# A minibinder against a Bacteroidales fumarylacetoacetase-like protein

The starting design is a 63-residue minibinder that rests a strand and two helices against a fumarylacetoacetase-like C-terminal domain-containing protein from Bacteroidales.

Target sequence: MNIIVKTYDGGRICCRPDTSWEREDKDLYVPDSINGYMWTPVLFARISKAGKCVGLKYAPRYYDAVNYGMLLYPSDMLDGSPYGIAAASCADHTSVLPFPMYNTVTLDGGTNVYSVLKDGIEIFRTQEGSRKIIEKALSKASAIVSLRIGDILAIELAPMSLLAGFNDDVQPHETTISGSFCGNPLFSFRIIR

Starting binder: GPQPFFVRYPSKNVPGRTLPALAIAESEAELRRRLRREYGPDVELRPANAAAYLRERERLRRQ

Predicted structure:
Amino acid sequence: MNIIVKTYDGGRICCRPDTSWEREDKDLYVPDSINGYMWTPVLFARISKAGKCVGLKYAPRYYDAVNYGMLLYPSDMLDGSPYGIAAASCADHTSVLPFPMYNTVTLDGGTNVYSVLKDGIEIFRTQEGSRKIIEKALSKASAIVSLRIGDILAIELAPMSLLAGFNDDVQPHETTISGSFCGNPLFSFRIIR
Amino acid sequence: GPQPFFVRYPSKNVPGRTLPALAIAESEAELRRRLRREYGPDVELRPANAAAYLRERERLRRQ
């Protein structure tokens, strides 16, 4: 299956391997070669119908579930080039896209508050989640990559920012990352080095 | 404020099949209206308290 990403800056379509998908609250045990993570918040959808070049009018027919999550980027792989983004997107367990997901009508309501906390401190908050965000991204992505049932479409909601940095002077490193949607838990995991 | 719900609704792809899901809405009445608009009258929903939500979330993750 494909994890298809619409980036925040420039709105480019990229892919992540399914080995990057973390849908459970497993702790992230960081390899010694990684010295930090950047991150982006995402709204994501599960593709429920196969298609290609899907017009915006028809996009509602192509997904059946929604949720919020985050994408991680090993900071050492980021070099200011598009290749750095592509390389960083390959790493295991860096696509935090939790199950279970919500029925799509969830996005039709009033307040769609998604927030992310680092060690209990809010580092991100948005109310922008909508069907429109998904459906525009779905139409754009389907012009470049075929959609298959079970694919994930993830849309970055903010520019990349620092999540965690590690150094050899402090051992062990442990930080807790959690996300909630309308006050309900979505994910909680530790980053351990 | 927004509340979690357990929902069941007819599958659009498999006639006669009912699907379970989670949802969040400001009220049961509003959620029922949205589900009925999308799926027709054969929808079921009930409030989920925080503990029930967490238990169901964990159950679904283990599948």

On the binder's second strand, Leu22 and Ile24 make backbone hydrogen bonds to target Asn103 and Thr106, and both lean on target Tyr102. The first helix covers target Val105, with binder Glu38 pairing with target Arg131 and binder Tyr39 bonding to target Asn103. The second helix brings Tyr53, Arg57, Leu60 and Arg61 to the surface around target Asp25, Pro100 and Pro185.

Every structure and binding outcome here comes from computation, not experiment. Each mutant is compared with the parent sequence, meaning the best design so far, and its substitutions are carried forward only where stated.

## The second strand and its flanking helices

What happens when binder Ala23 goes to Leu and Arg57 to Val?

The modelled interaction gets much weaker, and the mutant has no reliable placement on the target. In the parent sequence, Ala23 only grazes target Tyr102 and Thr106, but Arg57 forms a salt bridge with target Asp25, lies against Pro100, Pro185 and Leu186, and bonds to the Leu186 backbone. Valine cannot supply those polar links, though either substitution could be responsible.

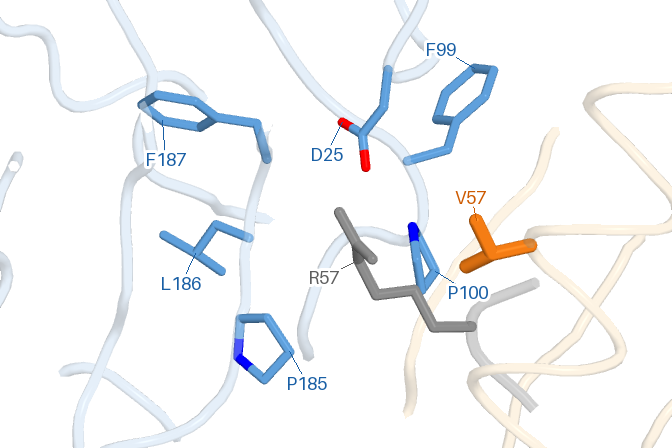
Binder Arg57 to Val, with the old side chain gray, the new one orange, and target residues including Asp25, Pro100 and Leu186 blue. Only one of the repeated predictions is pictured each time, with dashes for its possible hydrogen bonds; the text follows the consensus of the predictions, so the two can differ.

How does the binder fare with Ala21 to Tyr and Leu54 to Val?

The calculation strongly disfavors the pair. Where Ala21 brushes target Asn103, tyrosine reaches target Asp64, Ala65 and Met101, while Val54 gives up a faint touch on target Pro185. New hydrogen bonds appear elsewhere, but binder Arg17 also nears the like-charged target Arg46. The bulky ring may shift the binder unfavorably despite the added contacts.

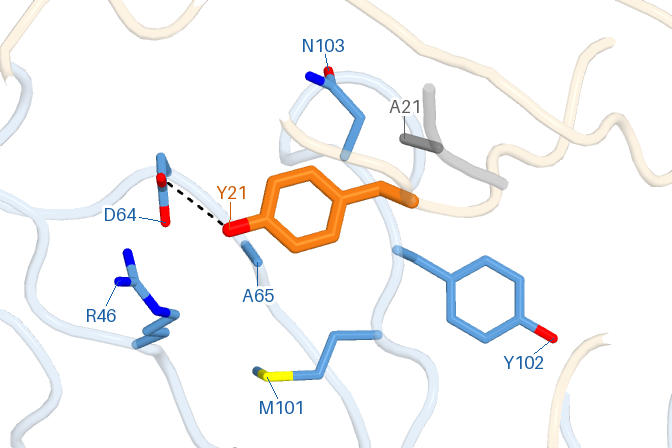
Binder Ala21 to Tyr beside target Asp64, Ala65 and Met101.

What does binder Glu38 to Tyr do on its own?

It is predicted to weaken binding. Tyrosine stays against target Val105 and both touches and hydrogen bonds to target Arg131, but the salt bridge to that arginine disappears. A neutral hydrogen bond seems a poor replacement for the charge pair.

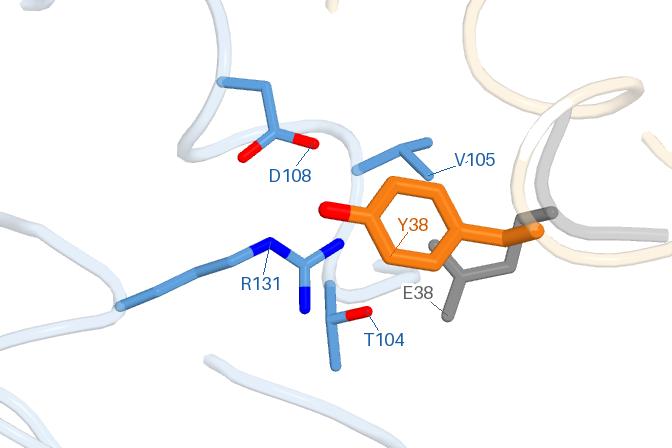
Binder Glu38 to Tyr near target Val105 and Arg131.

What follows from binder Ala23 to Gly with Leu35 to Lys?

This mutant is far inferior by the score, and no dependable bound arrangement emerges. Lysine puts a charge where Leu35 meets the nonpolar target Val105. Glycine removes a methyl group near target Tyr102 and Thr106 and may loosen the strand. The two effects cannot be separated.

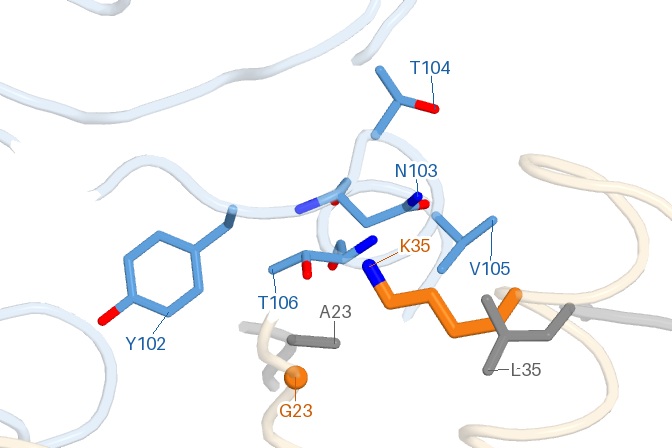
Binder Leu35 to Lys and Ala23 to Gly, overlaid on the parent's pose near target Tyr102, Val105 and Thr106.

How do two aromatic substitutions, binder Ala23 to Phe and Ile24 to Trp, compare?

They are expected to hurt greatly, and the binder's position becomes uncertain. Ile24 normally nestles among target Tyr102, Phe181, Cys182 and Asn184, with Ala23 at the edge of contact. Adjacent large rings may keep the strand from coming close enough for its backbone hydrogen bonds.

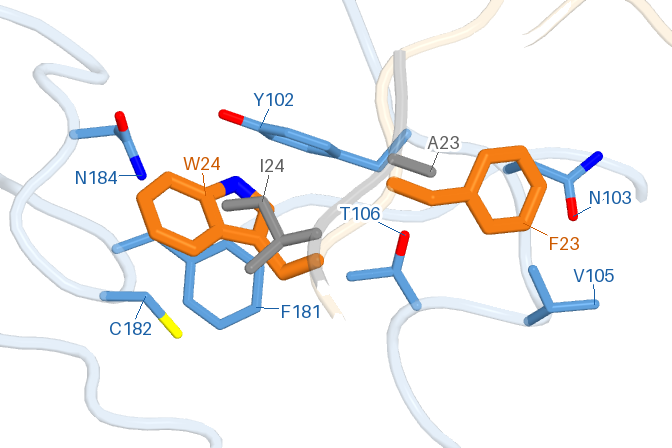
Binder Ile24 to Trp and Ala23 to Phe, overlaid on the parent's pose near target Tyr102, Thr106 and Phe181.

What about binder Ile24 to Gln with Tyr39 to Leu?

Predicted binding is much weaker, with no trustworthy complex to inspect. Glutamine brings a polar amide to isoleucine's place beside target Tyr102 and Phe181, and the leucine side chain cannot reproduce the hydrogen bond from Tyr39 to target Asn103. Either change could explain the result.

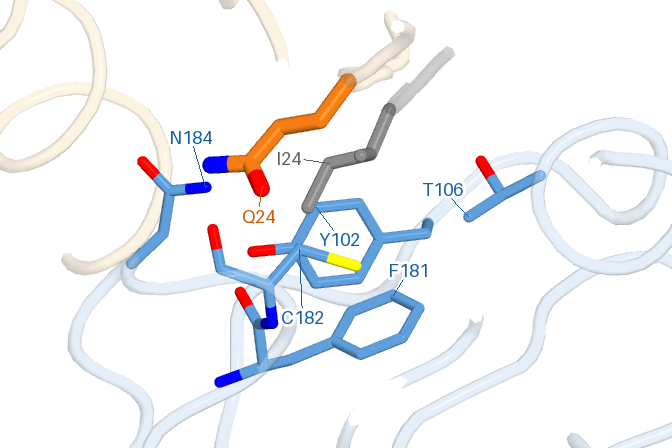
Binder Ile24 to Gln, overlaid on the parent's pose near target Tyr102, Phe181 and Cys182.

## The helix faces near target Asp25 and Asp108

What is the effect of binder Arg34 to Leu and Arg61 to Lys?

The modelled interaction gets stronger, and both substitutions join the parent sequence. Leu34 keeps arginine's contacts with target Val105 and Asp108, plausibly offering the valine a better nonpolar partner. Lys61 retains the salt bridge to target Asp25 and touches Glu24, but drops the hydrogen bonds to the target backbone at Phe99 and Leu186. Neither substitution can be credited alone.

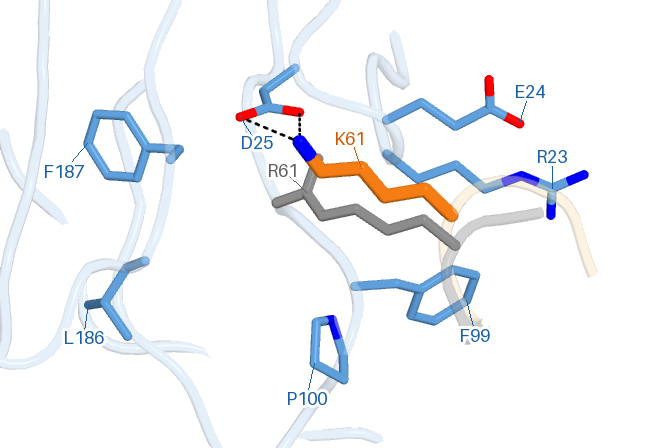
Binder Arg61 to Lys near target Glu24, Asp25, Phe99 and Leu186.

On this background, how does binder Glu38 to Tyr fare alongside Gln63 to Glu?

The calculation disfavors the mutant. Tyr38 hydrogen bonds to target Asp108 and Arg131, again at the expense of the salt bridge, while Glu63 loses a glancing contact with target Phe99. The earlier single substitution makes Tyr38 the likelier cause.

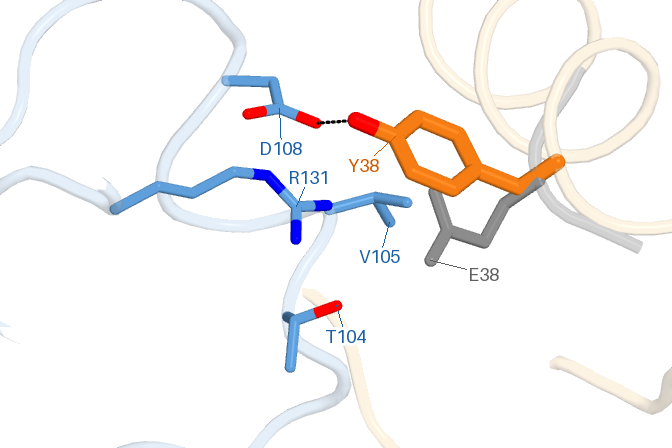
Binder Glu38 to Tyr near target Val105, Asp108 and Arg131.

## The binder's loops and the interface rim

What comes of binder Ser11 to Asp and Asn13 to Gln?

The pair is predicted to strengthen binding and is carried forward. Position 11 has no lasting target contact before or after, and Gln13 loses the marginal touch that asparagine makes on target Ser48. The contacts do not explain the gain.

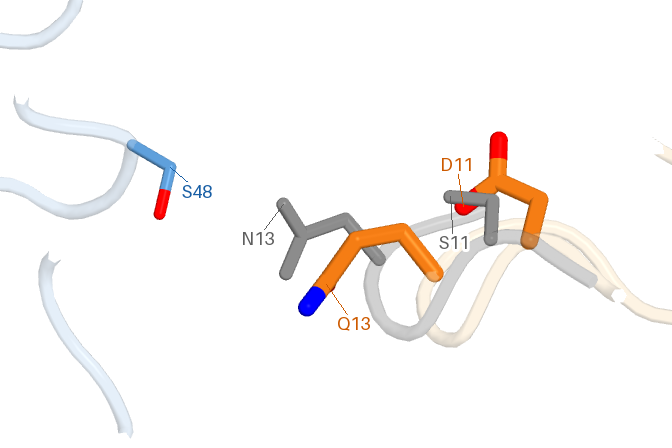
Binder Asn13 to Gln and Ser11 to Asp, with target Ser48.

What do two charge reversals, binder Glu26 to Lys and Arg37 to Glu, produce?

Predicted binding is about the same, so the parent sequence stays. Position 26 trades a light touch on target Thr111 for a hydrogen bond to the backbone of target Gly109, while position 37 loses its salt bridge with target Asp108. The gain and loss may cancel.

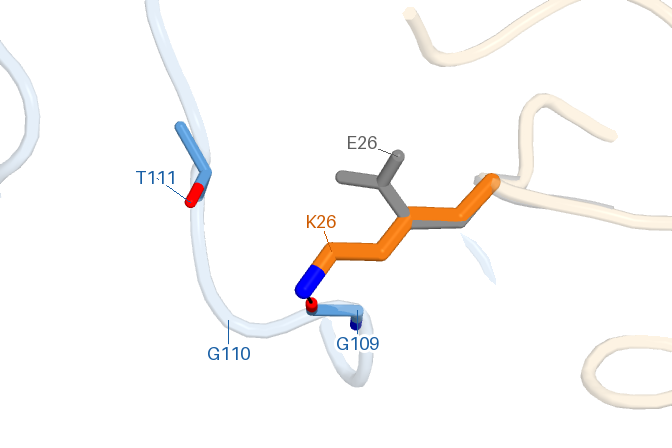
Binder Glu26 to Lys beside target Gly109, Gly110 and Thr111.

How does binder Ala48 to Leu compare?

It is superior by the score and enters the parent sequence. Neither side chain holds a contact with the target. Elsewhere, binder Pro4 and Tyr53 settle against target Asn184, while binder Leu22 leaves target Pro100 and binder Arg37 loses its salt bridge to target Asp108. The benefit is presumably indirect, perhaps through the binder's own packing.

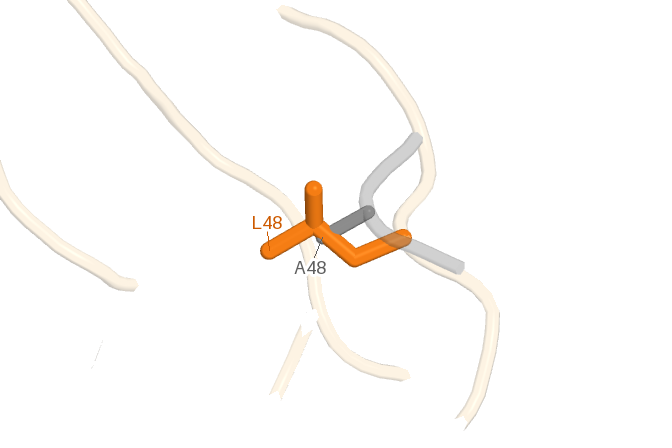
Binder Ala48 to Leu, with no target residue near enough to draw.

## Around target Tyr102 and Asn103

What happens with binder Leu22 to Asp?

The modelled interaction gets weaker. Aspartate preserves both the contact with target Tyr102 and the backbone pairing with target Asn103, but a charge probably suits this largely nonpolar spot less well than leucine. Farther away, binder Lys61 loses its salt bridge to target Asp25, although binder Arg37 regains one with target Asp108.

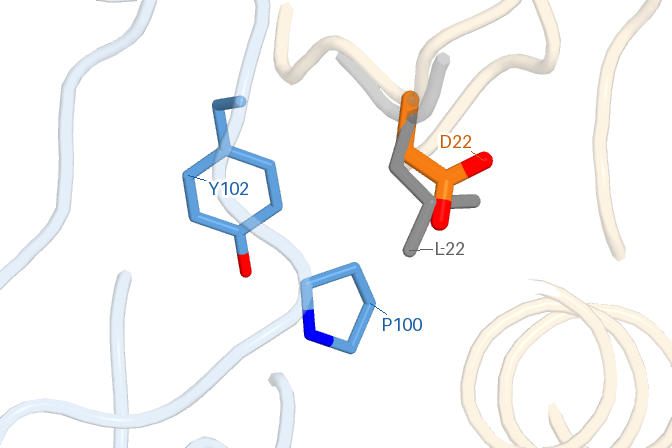
Binder Leu22 to Asp beside target Pro100 and Tyr102.

Where do binder Ala21 to Ser and Tyr39 to Ala leave the design?

Together they are expected to hurt. Like the alanine it replaces, Ser21 only skims the target, here along Met101 to Asn103. Ala39 falls out of contact and forfeits the hydrogen bond to target Asn103, a plausible cause that this pair does not isolate.

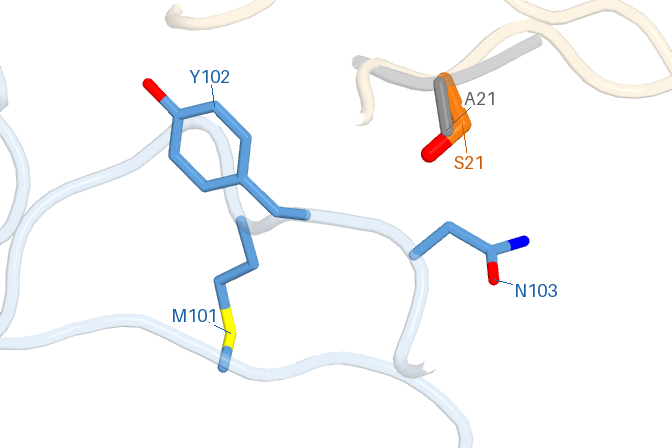
Binder Ala21 to Ser near target Met101, Tyr102 and Asn103.

What results from binder Glu38 to Arg with Tyr39 to Lys?

This mutant is inferior by the score. Glu38 by now only brushes target Arg131; arginine in its place forms a salt bridge with target Asp108 but brings positive charge close to Arg131. Lys39 keeps just a faint contact with target Asn103. Repulsion and the lost tyrosine hydrogen bond may outweigh the new charge pair.

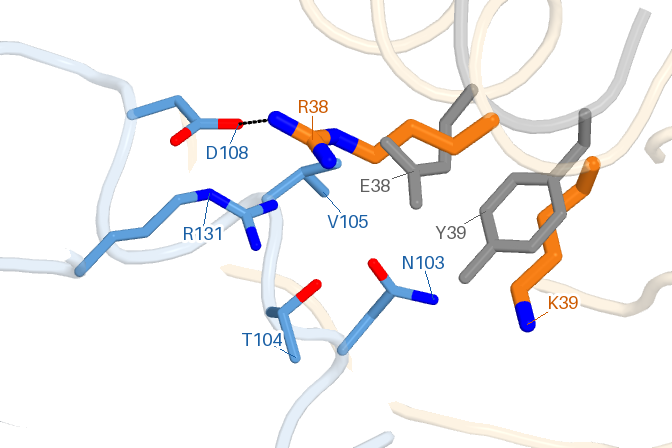
Binder Glu38 to Arg and Tyr39 to Lys near target Asn103, Asp108 and Arg131.

## The target surface from Phe99 to Asp108

How does the binder respond to Ala23 to Val and Lys61 to Arg?

The pair is predicted to weaken binding. Val23 presses on target Val105 and Thr106, where alanine makes little contact, and binder Leu34 loses its hold on Val105. Arg61 only skirts target Asp25, Phe99 and Pro100, without lysine's salt bridge or packing. Valine may crowd the strand and shift the helices, though its role is not isolated.

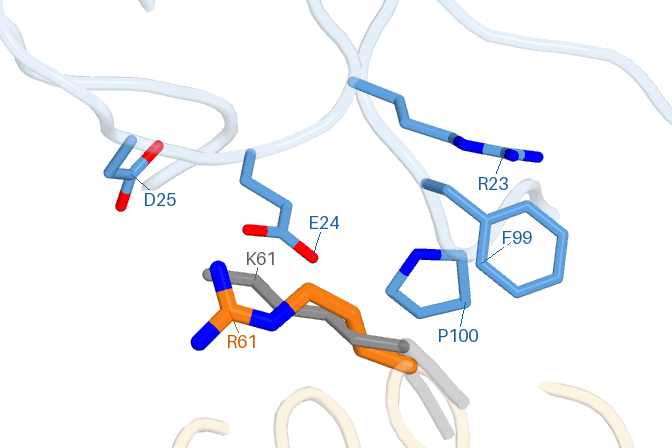
Binder Lys61 to Arg near target Asp25, Phe99 and Pro100.

What about binder Leu34 to Glu with Tyr53 to His?

The calculation finds little difference, and the parent sequence is retained. Glu34 still meets target Val105 but sits near the like-charged target Asp108. His53 keeps the hydrogen bond to target Tyr102 while losing tyrosine's contacts with target Asn184 and Pro185. The contacts do not explain why these apparent drawbacks cost so little.

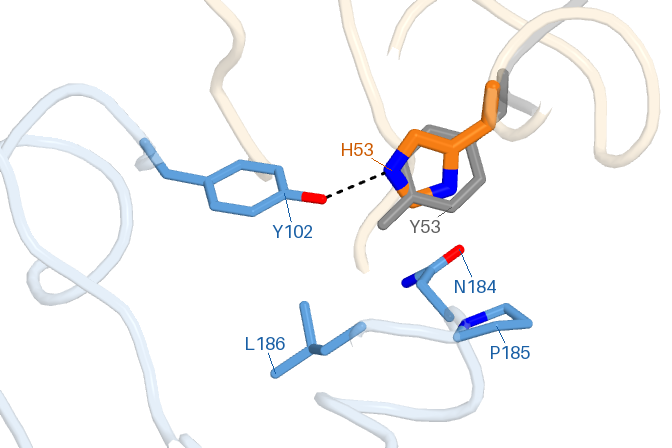
Binder Tyr53 to His near target Tyr102, Asn184 and Pro185.

What happens when binder Lys61 to Arg comes with Arg37 to Glu?

The modelled interaction is essentially unchanged, and neither substitution is kept. Glu37 loses only a slight touch on target Asp108. This time Arg61 holds the salt bridge to target Asp25, stays against Phe99 and bonds to the Glu24 backbone. Either positive residue seems workable when that bridge survives.

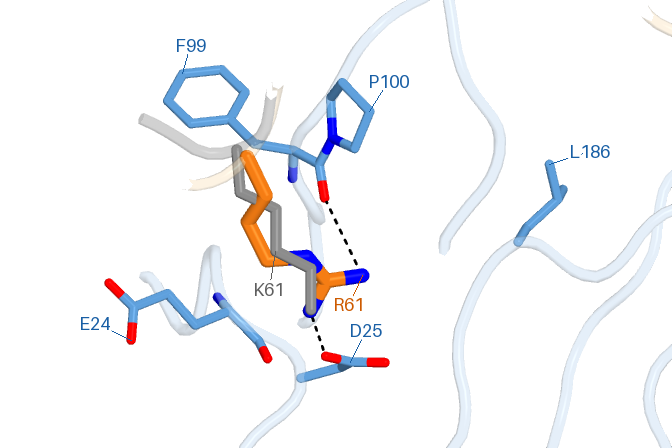
Binder Lys61 to Arg near target Glu24, Asp25 and Phe99.

How do binder Leu22 to Arg and Arg37 to His fare?

They are disfavored by the calculation. Arg22 keeps leucine's contacts with target Tyr102 and Asn103, and also lies against target Pro100 and bonds to its backbone. His37 loses a marginal contact with target Asp108. Since mutants carrying Glu37 are tolerated and Asp22 is disfavored, charge at position 22 is the likelier problem.

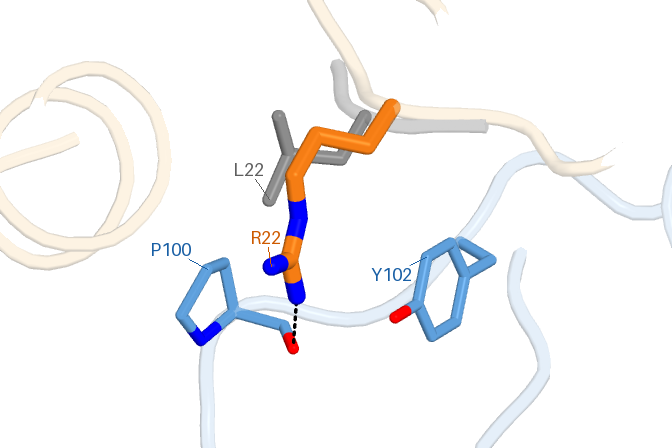
Binder Leu22 to Arg beside target Pro100 and Tyr102.

## The whole interface

The best design overall carries Ser11 to Asp, Asn13 to Gln, Arg34 to Leu, Ala48 to Leu and Arg61 to Lys. It is far superior to the start by the score, and its interface is predicted with confidence.

Final binder: GPQPFFVRYPDKQVPGRTLPALAIAESEAELRRLLRREYGPDVELRPLNAAAYLRERERLKRQ

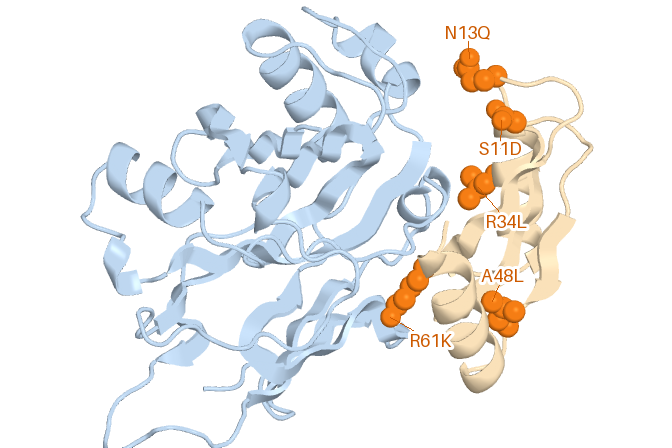
The final complex, with the target pale blue, the binder pale orange and side chains that differ from the start as orange spheres.

The predictions favor a binder strand whose backbone bonds to target Asn103 and Thr106, with nonpolar Leu22 and Ile24 against target Tyr102 and alanine at positions 21 and 23. On the first helix, they favor leucines over target Val105, though position 34 tolerates glutamate in one pairing, along with Glu38 near target Arg131 and Tyr39 bonding to target Asn103.

On the second helix, the favored design has a hydrogen-bonding ring at position 53 for target Tyr102, Arg57 against target Pro100 and Leu186, Leu60 on target Pro100, and a positive residue at 61 for target Asp25. The loop substitutions at 11 and 13 together, and at 48, are expected to help without steady target contact.

The calculations argue against charge at binder position 22 and tyrosine at 38. Every mutant altering Ala21, Ala23, Ile24, Leu35, Tyr39 or Arg57 is also disfavored, although all of that evidence comes from paired substitutions. Extra contacts from a larger side chain are not enough to predict stronger binding.